Designing an antibody Fv against glycine cleavage system protein H

An arginine set in an otherwise acidic loop marks this site on the target, glycine cleavage system protein H from Streptomycetaceae. All structures and binding changes here come from computer prediction, and none is measured at the bench.

Target: MANIPTDRRYADTGEWARWESDGSVTVGFSAPLAKAEDSRDEMLVLVLPEVGRTVRAEEEVDGWESVLRAGQYHSPVGGQVTAVNQQVSEDPGYISFDPYEVWIFKIKPSSRTDFDDLQDAAAYTAYIAEPE

Starting antibody: VH: DVQLQESGPSLVKPSQTLSLTCSVTGDSITSYMWSWIRKFPGNRLEYMGYVSPRGRKFYNPSLKSRISITRDTSKNQYYLDLNSVTTEDTATYYCANGNLDYWGQGTLVTVSA VL: DIVLTQSPATLSVTPGNSVSLSCRASQSVYTSLHWYQQKSHESPRLLIKAASELASGIPSRFSGSGSGTDFTLSINSVETEDFGMYFCQQSLSNLLTFGGGTKLEIK

Computed backbone of the complex, before any changes:
Amino acid sequence: MANIPTDRRYADTGEWARWESDGSVTVGFSAPLAKAEDSRDEMLVLVLPEVGRTVRAEEEVDGWESVLRAGQYHSPVGGQVTAVNQQVSEDPGYISFDPYEVWIFKIKPSSRTDFDDLQDAAAYTAYIAEPE
Amino acid sequence: DVQLQESGPSLVKPSQTLSLTCSVTGDSITSYMWSWIRKFPGNRLEYMGYVSPRGRKFYNPSLKSRISITRDTSKNQYYLDLNSVTTEDTATYYCANGNLDYWGQGTLVTVSA
Amino acid sequence: DIVLTQSPATLSVTPGNSVSLSCRASQSVYTSLHWYQQKSHESPRLLIKAASELASGIPSRFSGSGSGTDFTLSINSVETEDFGMYFCQQSLSNLLTFGGGTKLEIK
């Protein structure tokens, strides 16, 4: 079982959100979302949101593709996108190997409530361990 | 059992466009990423780019202004176009799937006046 | 660009002996490093994926090790069909790159 950092919160869909000291929220992928199931199926495409876009909590932001699969990702909180990690769009394989150190985008949250509704590390650990 | 087969001209004149076809059998081309790779004289391999299942493209920056990778899902084929070739583009060209598990047999393309 | 440097460029071996081939990456590629064999007039053939996983149909005399920047392909008791070119390839970056190759030849 990969370690689930305790300094952030988690959406049911697998994105992590970390509340920063300046009041912004940093968003990335947890290991269950980021990891290739097959060593030949690493993430190769990740589409970042435009800076300035307003999103709602749980809104689908965009998608990712690997050699064999495609999926989506969502914003864990509502707000306005303030930064994107251009390095990760150029080389998304880093997400697969170091998901908790590789951020995707930053957001100025609309409210603290969206963040408080996310799962803490203990709840998320139990959530991903459930059969089915 | 995926199989790939390159086809196209073996000789291209400088300044023209090199155009190759990869015919894929054994699976639909919309199921995978598909790549082009070339091998120069002297055994140097160069990754050229891919097309993804959703149609997104990646091109090697050294080729970006000259390369186009496209596909025709009704024919289960994908294509390489390389514009403005020079003799330095002489190489064996391979099609392959995105993680390079399956390779075609390769086709030698000579660029010569 | 992630540069892969293979050494030696040529390795002469008597069949039955064991050899190791080196691949060094210019930056960490974690375990996203793969090994291919290419014999004369053939397409490359995957031997080892993800640094150490033996590919389907590959004899167990082949093995891979390493992570980060330093990787090794080992061939235990080289057979005559093993002679040819060996390439490492990284897939951490979307710009896939290959090493310059090691030629394995009969001594």
């Amino acid at each position: 079982m990969a370690n689930i950092p305790t300094d952030r919160r988690y959406a049911d869909t697998g994105e992590w959100a970390r509340w920063e000291s300046d009041g912004s929220v940093t968003v990335g992928f947890s290991a269950p979302l980021a990891k290739a199931e097959d060593s030949r199926d690493e993430m190769l495409v990740l589409v970042l949101p435009e800076v300035g876009r307003t999103v709602r909590a749980e809104e689908e932001v965009d998608g990712w593709e690997s050699v064999l699969r495609a999926g989506q990702y969502h914003s864990p909180v509502g707000g306005q996108v303030t930064a994107v990690n251009q390095q990760v769009s150029e080389d998304p394989g880093y997400i697969s190997f170091d998901p908790y150190e590789v951020w995707i985008f930053k957001i100025k949250p609309s409210s603290r409530t969206d963040f408080d509704d996310l799962q803490d590390a203990a709840a998320y650990t139990a959530y991903i361990a459930e059969p089915e | 059992d995926v199989q790939l087969q390159e086809s196209g001209p073996s000789l291209v004149k400088p300044s023209q466009t090199l155009s190759l076809t990869c015919s894929v059998t054994g699976d639909s081309i919309t199921s995978y990423m598909w790549s082009w790779i070339r091998k120069f004289p002297g055994n140097r391999l160069e990754y050229m780019g891919y097309v993804s299942p959703r149609g997104r493209k990646f091109y090697n920056p050294s080729l970006k202004s000259r390369i186009s990778i496209t596909r025709d899902t009704s024919k289960n084929q994908y294509y390489l176009d390389l514009n403005s070739v020079t003799t330095e583009d002489t190489a064996t060209y391979y099609c392959a799937n995105g993680n390079l598990d399956y390779w075609g047999q390769g086709t030698l393309v000579t660029v010569s006046a | 660009d992630i540069v892969l440097t293979q050494s030696p460029a040529t390795l002469s071996v008597t069949p039955g002996n064991s050899v190791s081939l080196s691949c060094r990456a210019s930056q960490s590629v974690y375990t996203s490093l793969h090994w291919y064999q290419q014999k004369s007039h053939e397409s490359p053939r995957l031997l080892i994926k993800a640094a150490s996983e033996l590919a389907s149909g590959i004899p167990s005399r082949f093995s891979g090790s390493g992570s980060g920047t330093d990787f090794t392909l080992s061939i235990n008791s080289v057979e005559t069909e093993d002679f040819g070119m060996y390439f490492c390839q990284q897939s951490l970056s979307n710009l896939l790159t290959f090493g310059g190759g090691t030629k394995l030849e009969i001594k």

Numbering is sequential along each chain. Each mutant is made from the parent, the best design so far.

Problem 1. Would you regret ordering heavy-chain Arg56Tyr with Asn99Leu?

Solution. No, predicted binding improves, and this mutant becomes the parent. Position 56 trades a salt bridge with target Glu65 for packing against Val45. Leu99 keeps the contacts with target Arg40 and Val67 and adds Leu68. Both replacements plausibly suit these nonpolar surfaces, though neither is tested alone.

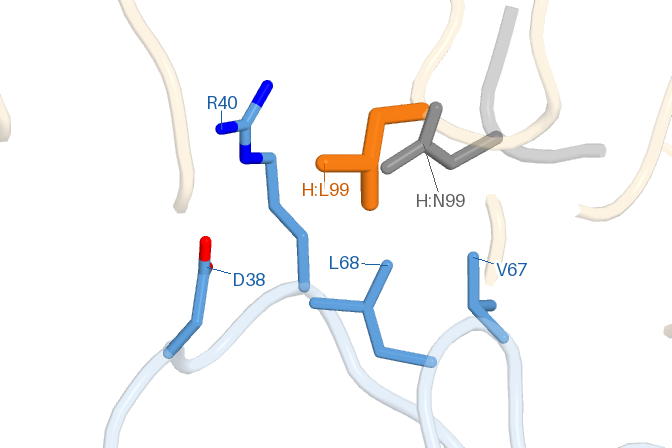
Heavy-chain Asn99Leu, with the old side chain gray, the new one orange, and target Arg40, Val67 and Leu68 blue. Only one of the repeated predictions is pictured each time, with dashes for its possible hydrogen bonds; the text counts only contacts that most of the models share.

Problem 2. What do heavy-chain Pro53Ile and light-chain Leu92Ile do to affinity?

Solution. They raise it in the prediction, and both carry forward. Where proline only grazes the target, Ile53 lies against target Leu68 and Arg69 and makes a backbone hydrogen bond to Glu65. Neighboring heavy-chain Arg54 gains bonds to the target backbone at Trp64 and Gly71. Light-chain Ile92 retains target Tyr94 and Phe97 and adds Gly93.

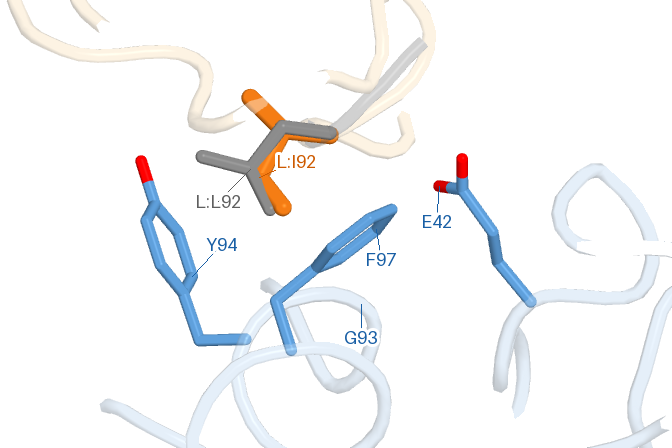
Light-chain Leu92Ile beside target Gly93, Tyr94 and Phe97.

Problem 3. Is heavy-chain Leu99Glu with light-chain His34Gln and Ser91Phe a gain, a loss or neutral?

Solution. A predicted loss, so the parent stays. Glu99 gives up target Arg40 and Val67, while Gln34 hydrogen bonds to the arginine that histidine rests against. Phe91 presses on target Arg40 and Glu42, but Glu42 loses its bonds from light-chain Ser91 and Ser32. Covering a carboxylate while removing its partners may be costly.

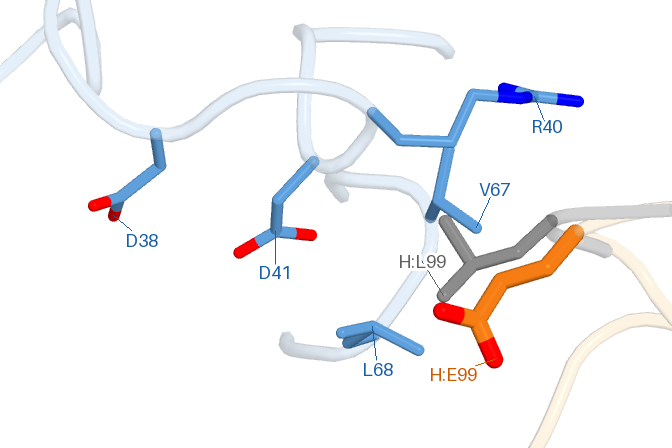
Heavy-chain Leu99Glu beside target Arg40, Val67 and Leu68.

Problem 4. Would heavy-chain Ser52Asn with light-chain Glu53Gln be an order to regret?

Solution. Probably, since modelled binding gets far worse. Asn52 still bonds to target Glu65, but heavy-chain Ile53 loses its hold on target Glu65 and Arg69, suggesting that the larger neighbor displaces the loop. Light-chain Gln53 also drops a hydrogen bond to target Ser39.

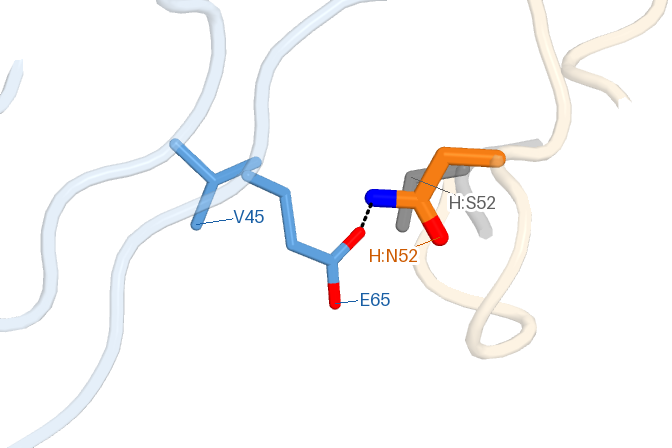
Heavy-chain Ser52Asn beside target Val45 and Glu65.

Problem 5. How do heavy-chain Tyr32Ile and Met33Ala with light-chain Ser32Ala affect affinity?

Solution. They raise computed affinity, giving a new parent. Heavy-chain Ile32 stays against target Leu68. Ala33 gives up target Leu44 but forms a backbone-to-backbone hydrogen bond with Val67, perhaps because a small side chain allows a closer approach. Light-chain Ala32 keeps target Phe97 while losing the bond to Glu42.

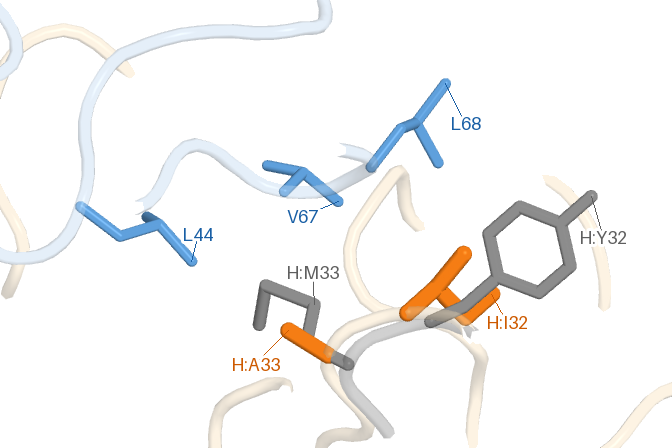
Heavy-chain Met33Ala and Tyr32Ile beside target Leu44, Val67 and Leu68.

Problem 6. Which label fits heavy-chain Ile32Glu with Tyr56His: gain, loss or neutral?

Solution. Neutral, by prediction, and the parent stands. Glu32 touches target Leu68 as isoleucine does. His56 keeps target Val45 and exchanges Val47 packing for a hydrogen bond to Glu65, possibly an even trade.

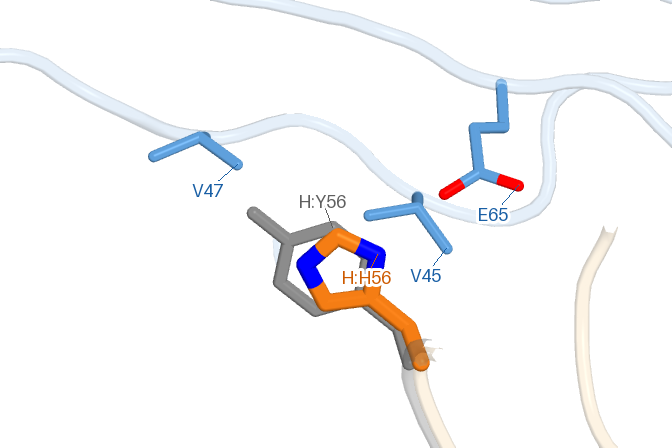
Heavy-chain Tyr56His beside target Val45, Val47 and Glu65.

Problem 7. Would you regret choosing light-chain Tyr30Lys with Asn94Trp?

Solution. Probably, because expected binding falls sharply. Lys30 forms a salt bridge with target Asp98 but lacks the ring's contact with Tyr94. Light-chain Trp94 loses asparagine's bond to the target backbone at Leu44. The new charge pair apparently cannot repay these losses.

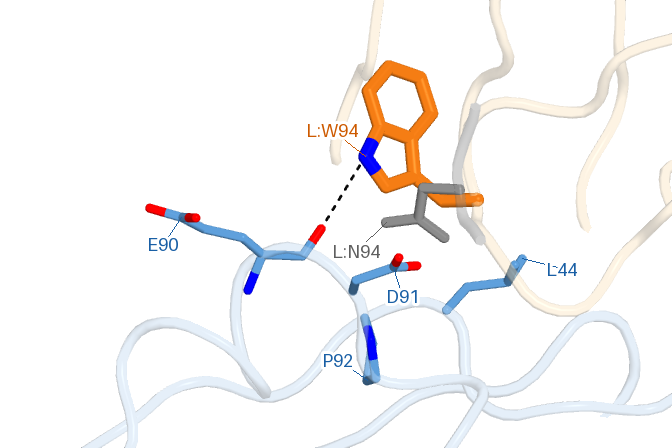
Light-chain Asn94Trp beside target Leu44, Glu90 and Asp91.

Problem 8. What happens to affinity with heavy-chain Ile53Pro and Leu99Asn?

Solution. These reversions lower predicted affinity greatly. Proline, which has no backbone NH, loses the bond to target Glu65 along with isoleucine's packing. Asn99 hydrogen bonds to target Arg40 but leaves Leu68, whose nonpolar side chain probably benefits from cover.

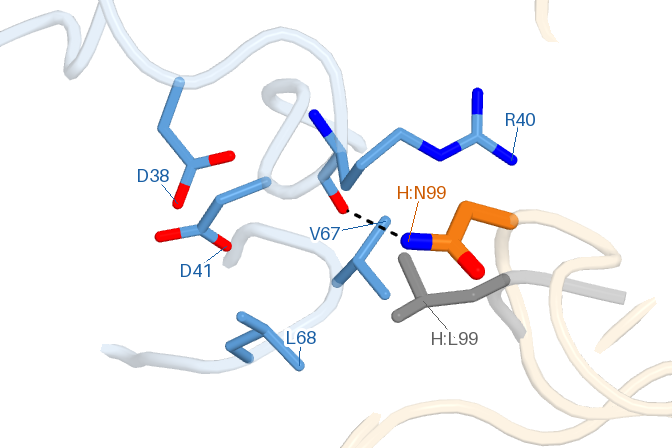
Heavy-chain Leu99Asn beside target Arg40, Val67 and Leu68.

Problem 9. Does heavy-chain Ser31Thr with Tyr50Phe count as gain, loss or neutral?

Solution. Neutral in the model, so neither is kept. Position 31 only brushes target Leu68 either way. Phe50 still rests on target Leu44 without tyrosine's bond to its backbone, suggesting that the hydroxyl is dispensable.

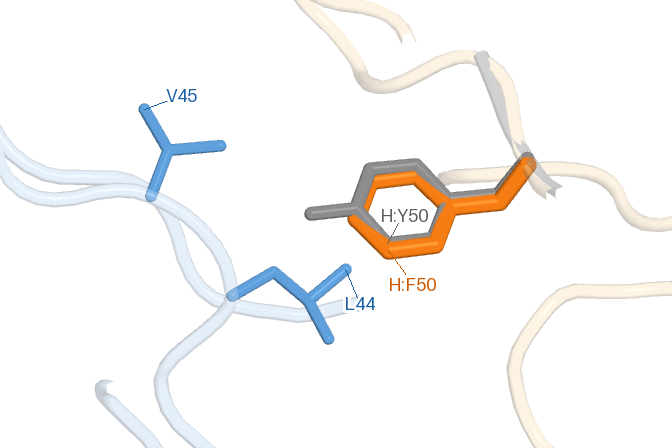
Heavy-chain Tyr50Phe beside target Leu44 and Val45.

Problem 10. Is light-chain Tyr30Glu with Asn94Glu something you would regret ordering?

Solution. Probably, as predicted binding is much weaker. Glu30 keeps target Phe97 but loses Tyr94 and Asp98. Light-chain Glu94 forfeits the bonds to target Leu44, Glu90 and Asp91. This acidic stretch likely repels added carboxylates.

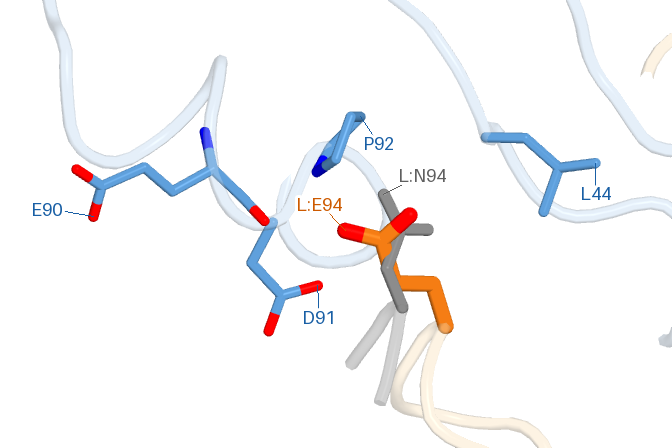
Light-chain Asn94Glu beside target Leu44, Glu90 and Asp91.

Problem 11. What do heavy-chain Ser52Asn and Tyr56Phe with light-chain Ser91Asp do to affinity?

Solution. They lower modelled affinity steeply. Light-chain Asp91 puts negative charge beside target Glu42, where serine offers a hydrogen bond. Phe56 loses target Val47, and Asn52 keeps the bond to target Glu65. Repulsion is a plausible cause, but Ser52Asn appears in an earlier large loss too.

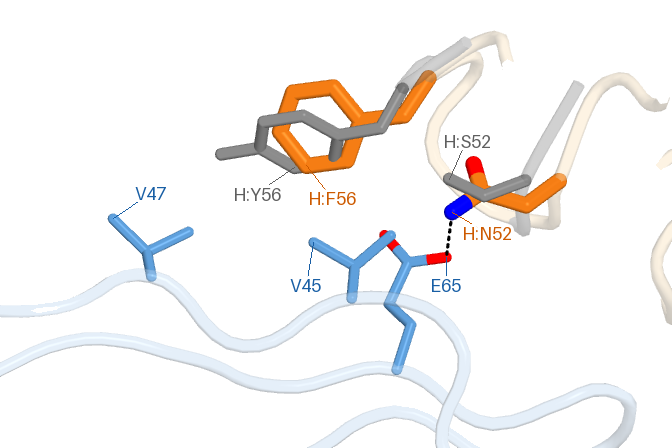
Heavy-chain Tyr56Phe and Ser52Asn beside target Val45, Val47 and Glu65.

Problem 12. Is heavy-chain Ser52Pro with Ile53Leu a gain, a loss or neutral?

Solution. A large computed loss. Pro52 lacks serine's hydrogen bond to target Glu65. Leu53 keeps its backbone bond but slips off target Leu68 and Ala70. This loop seems to need a precise shape.

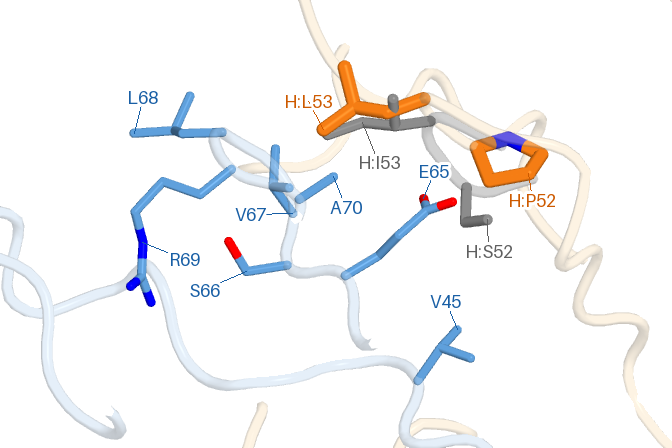
Heavy-chain Ile53Leu and Ser52Pro beside target Glu65, Leu68, Arg69 and Ala70.

Problem 13. Would you be sorry to order light-chain Thr31Leu with Ser91Trp?

Solution. Probably, for predicted binding worsens. Position 31 loses its faint contact with target Phe97. Trp91 reaches target Leu44 and Val67 but abandons the bond to Glu42. Light-chain Gln27, Ser93 and Asn94 also lose hydrogen bonds, perhaps displaced by the bulky ring.

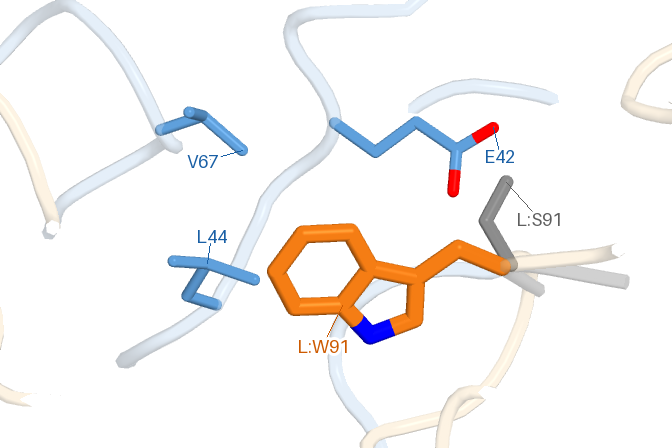
Light-chain Ser91Trp beside target Glu42, Leu44 and Val67.

Problem 14. How does affinity respond to heavy-chain Ala33Phe with light-chain Asn94Lys?

Solution. It falls in the prediction. Phe33 keeps the backbone bond to target Val67 and touches more surface, but heavy-chain Ile53 loses target Leu68. Lys94 swaps bonds to the target backbone at Leu44 and Glu90 for a bond at Ser89. The contacts do not clearly explain the decline.

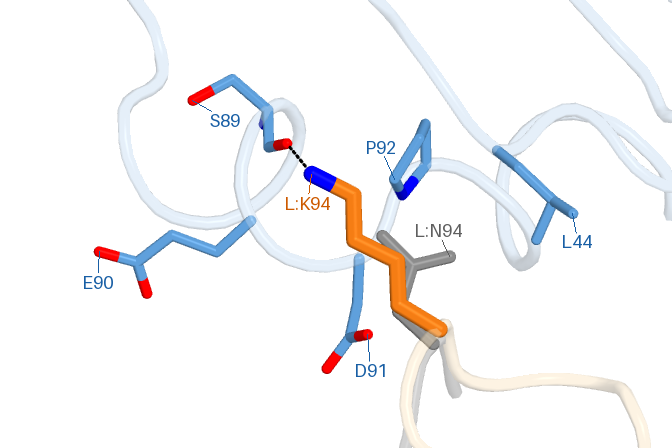
Light-chain Asn94Lys beside target Leu44, Ser89, Glu90 and Asp91.

The best design is the mutant from Problem 5, predicted to bind far better than the start, with a confidently modelled interface. It carries heavy-chain Tyr32Ile, Met33Ala, Pro53Ile, Arg56Tyr and Asn99Leu, plus light-chain Ser32Ala and Leu92Ile.

Final antibody: VH: DVQLQESGPSLVKPSQTLSLTCSVTGDSITSIAWSWIRKFPGNRLEYMGYVSIRGYKFYNPSLKSRISITRDTSKNQYYLDLNSVTTEDTATYYCANGLLDYWGQGTLVTVSA VL: DIVLTQSPATLSVTPGNSVSLSCRASQSVYTALHWYQQKSHESPRLLIKAASELASGIPSRFSGSGSGTDFTLSINSVETEDFGMYFCQQSISNLLTFGGGTKLEIK

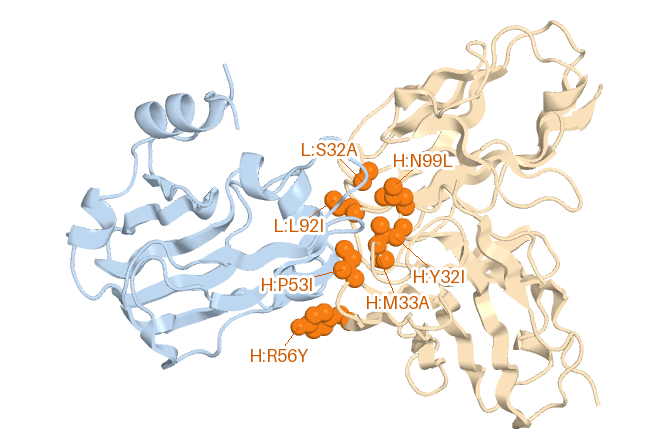
The final complex, with the target pale blue, the antibody pale orange and side chains that differ from the start as orange spheres.

Since replacements always come in groups, preferences at single positions are inferences. In the heavy chain, the predictions favor nonpolar Ile53 and Leu99 around target Leu68, small Ala33 against target Val67, and a ring at position 56 over target Val45. Heavy-chain Ser52 and the backbone just after it hold target Glu65, while heavy-chain Asp101, never varied, pairs with target Arg40.

In the light chain, they favor Tyr30 and Ile92 on the target's aromatic Tyr94 and Phe97, small polar Ser91 at target Glu42, and Asn94 bonding to the target backbone. They disfavor charge at light-chain 30, charge or bulk at light-chain 91 and 94, asparagine or proline at heavy-chain 52, proline at heavy-chain 53, and polar side chains at heavy-chain 99.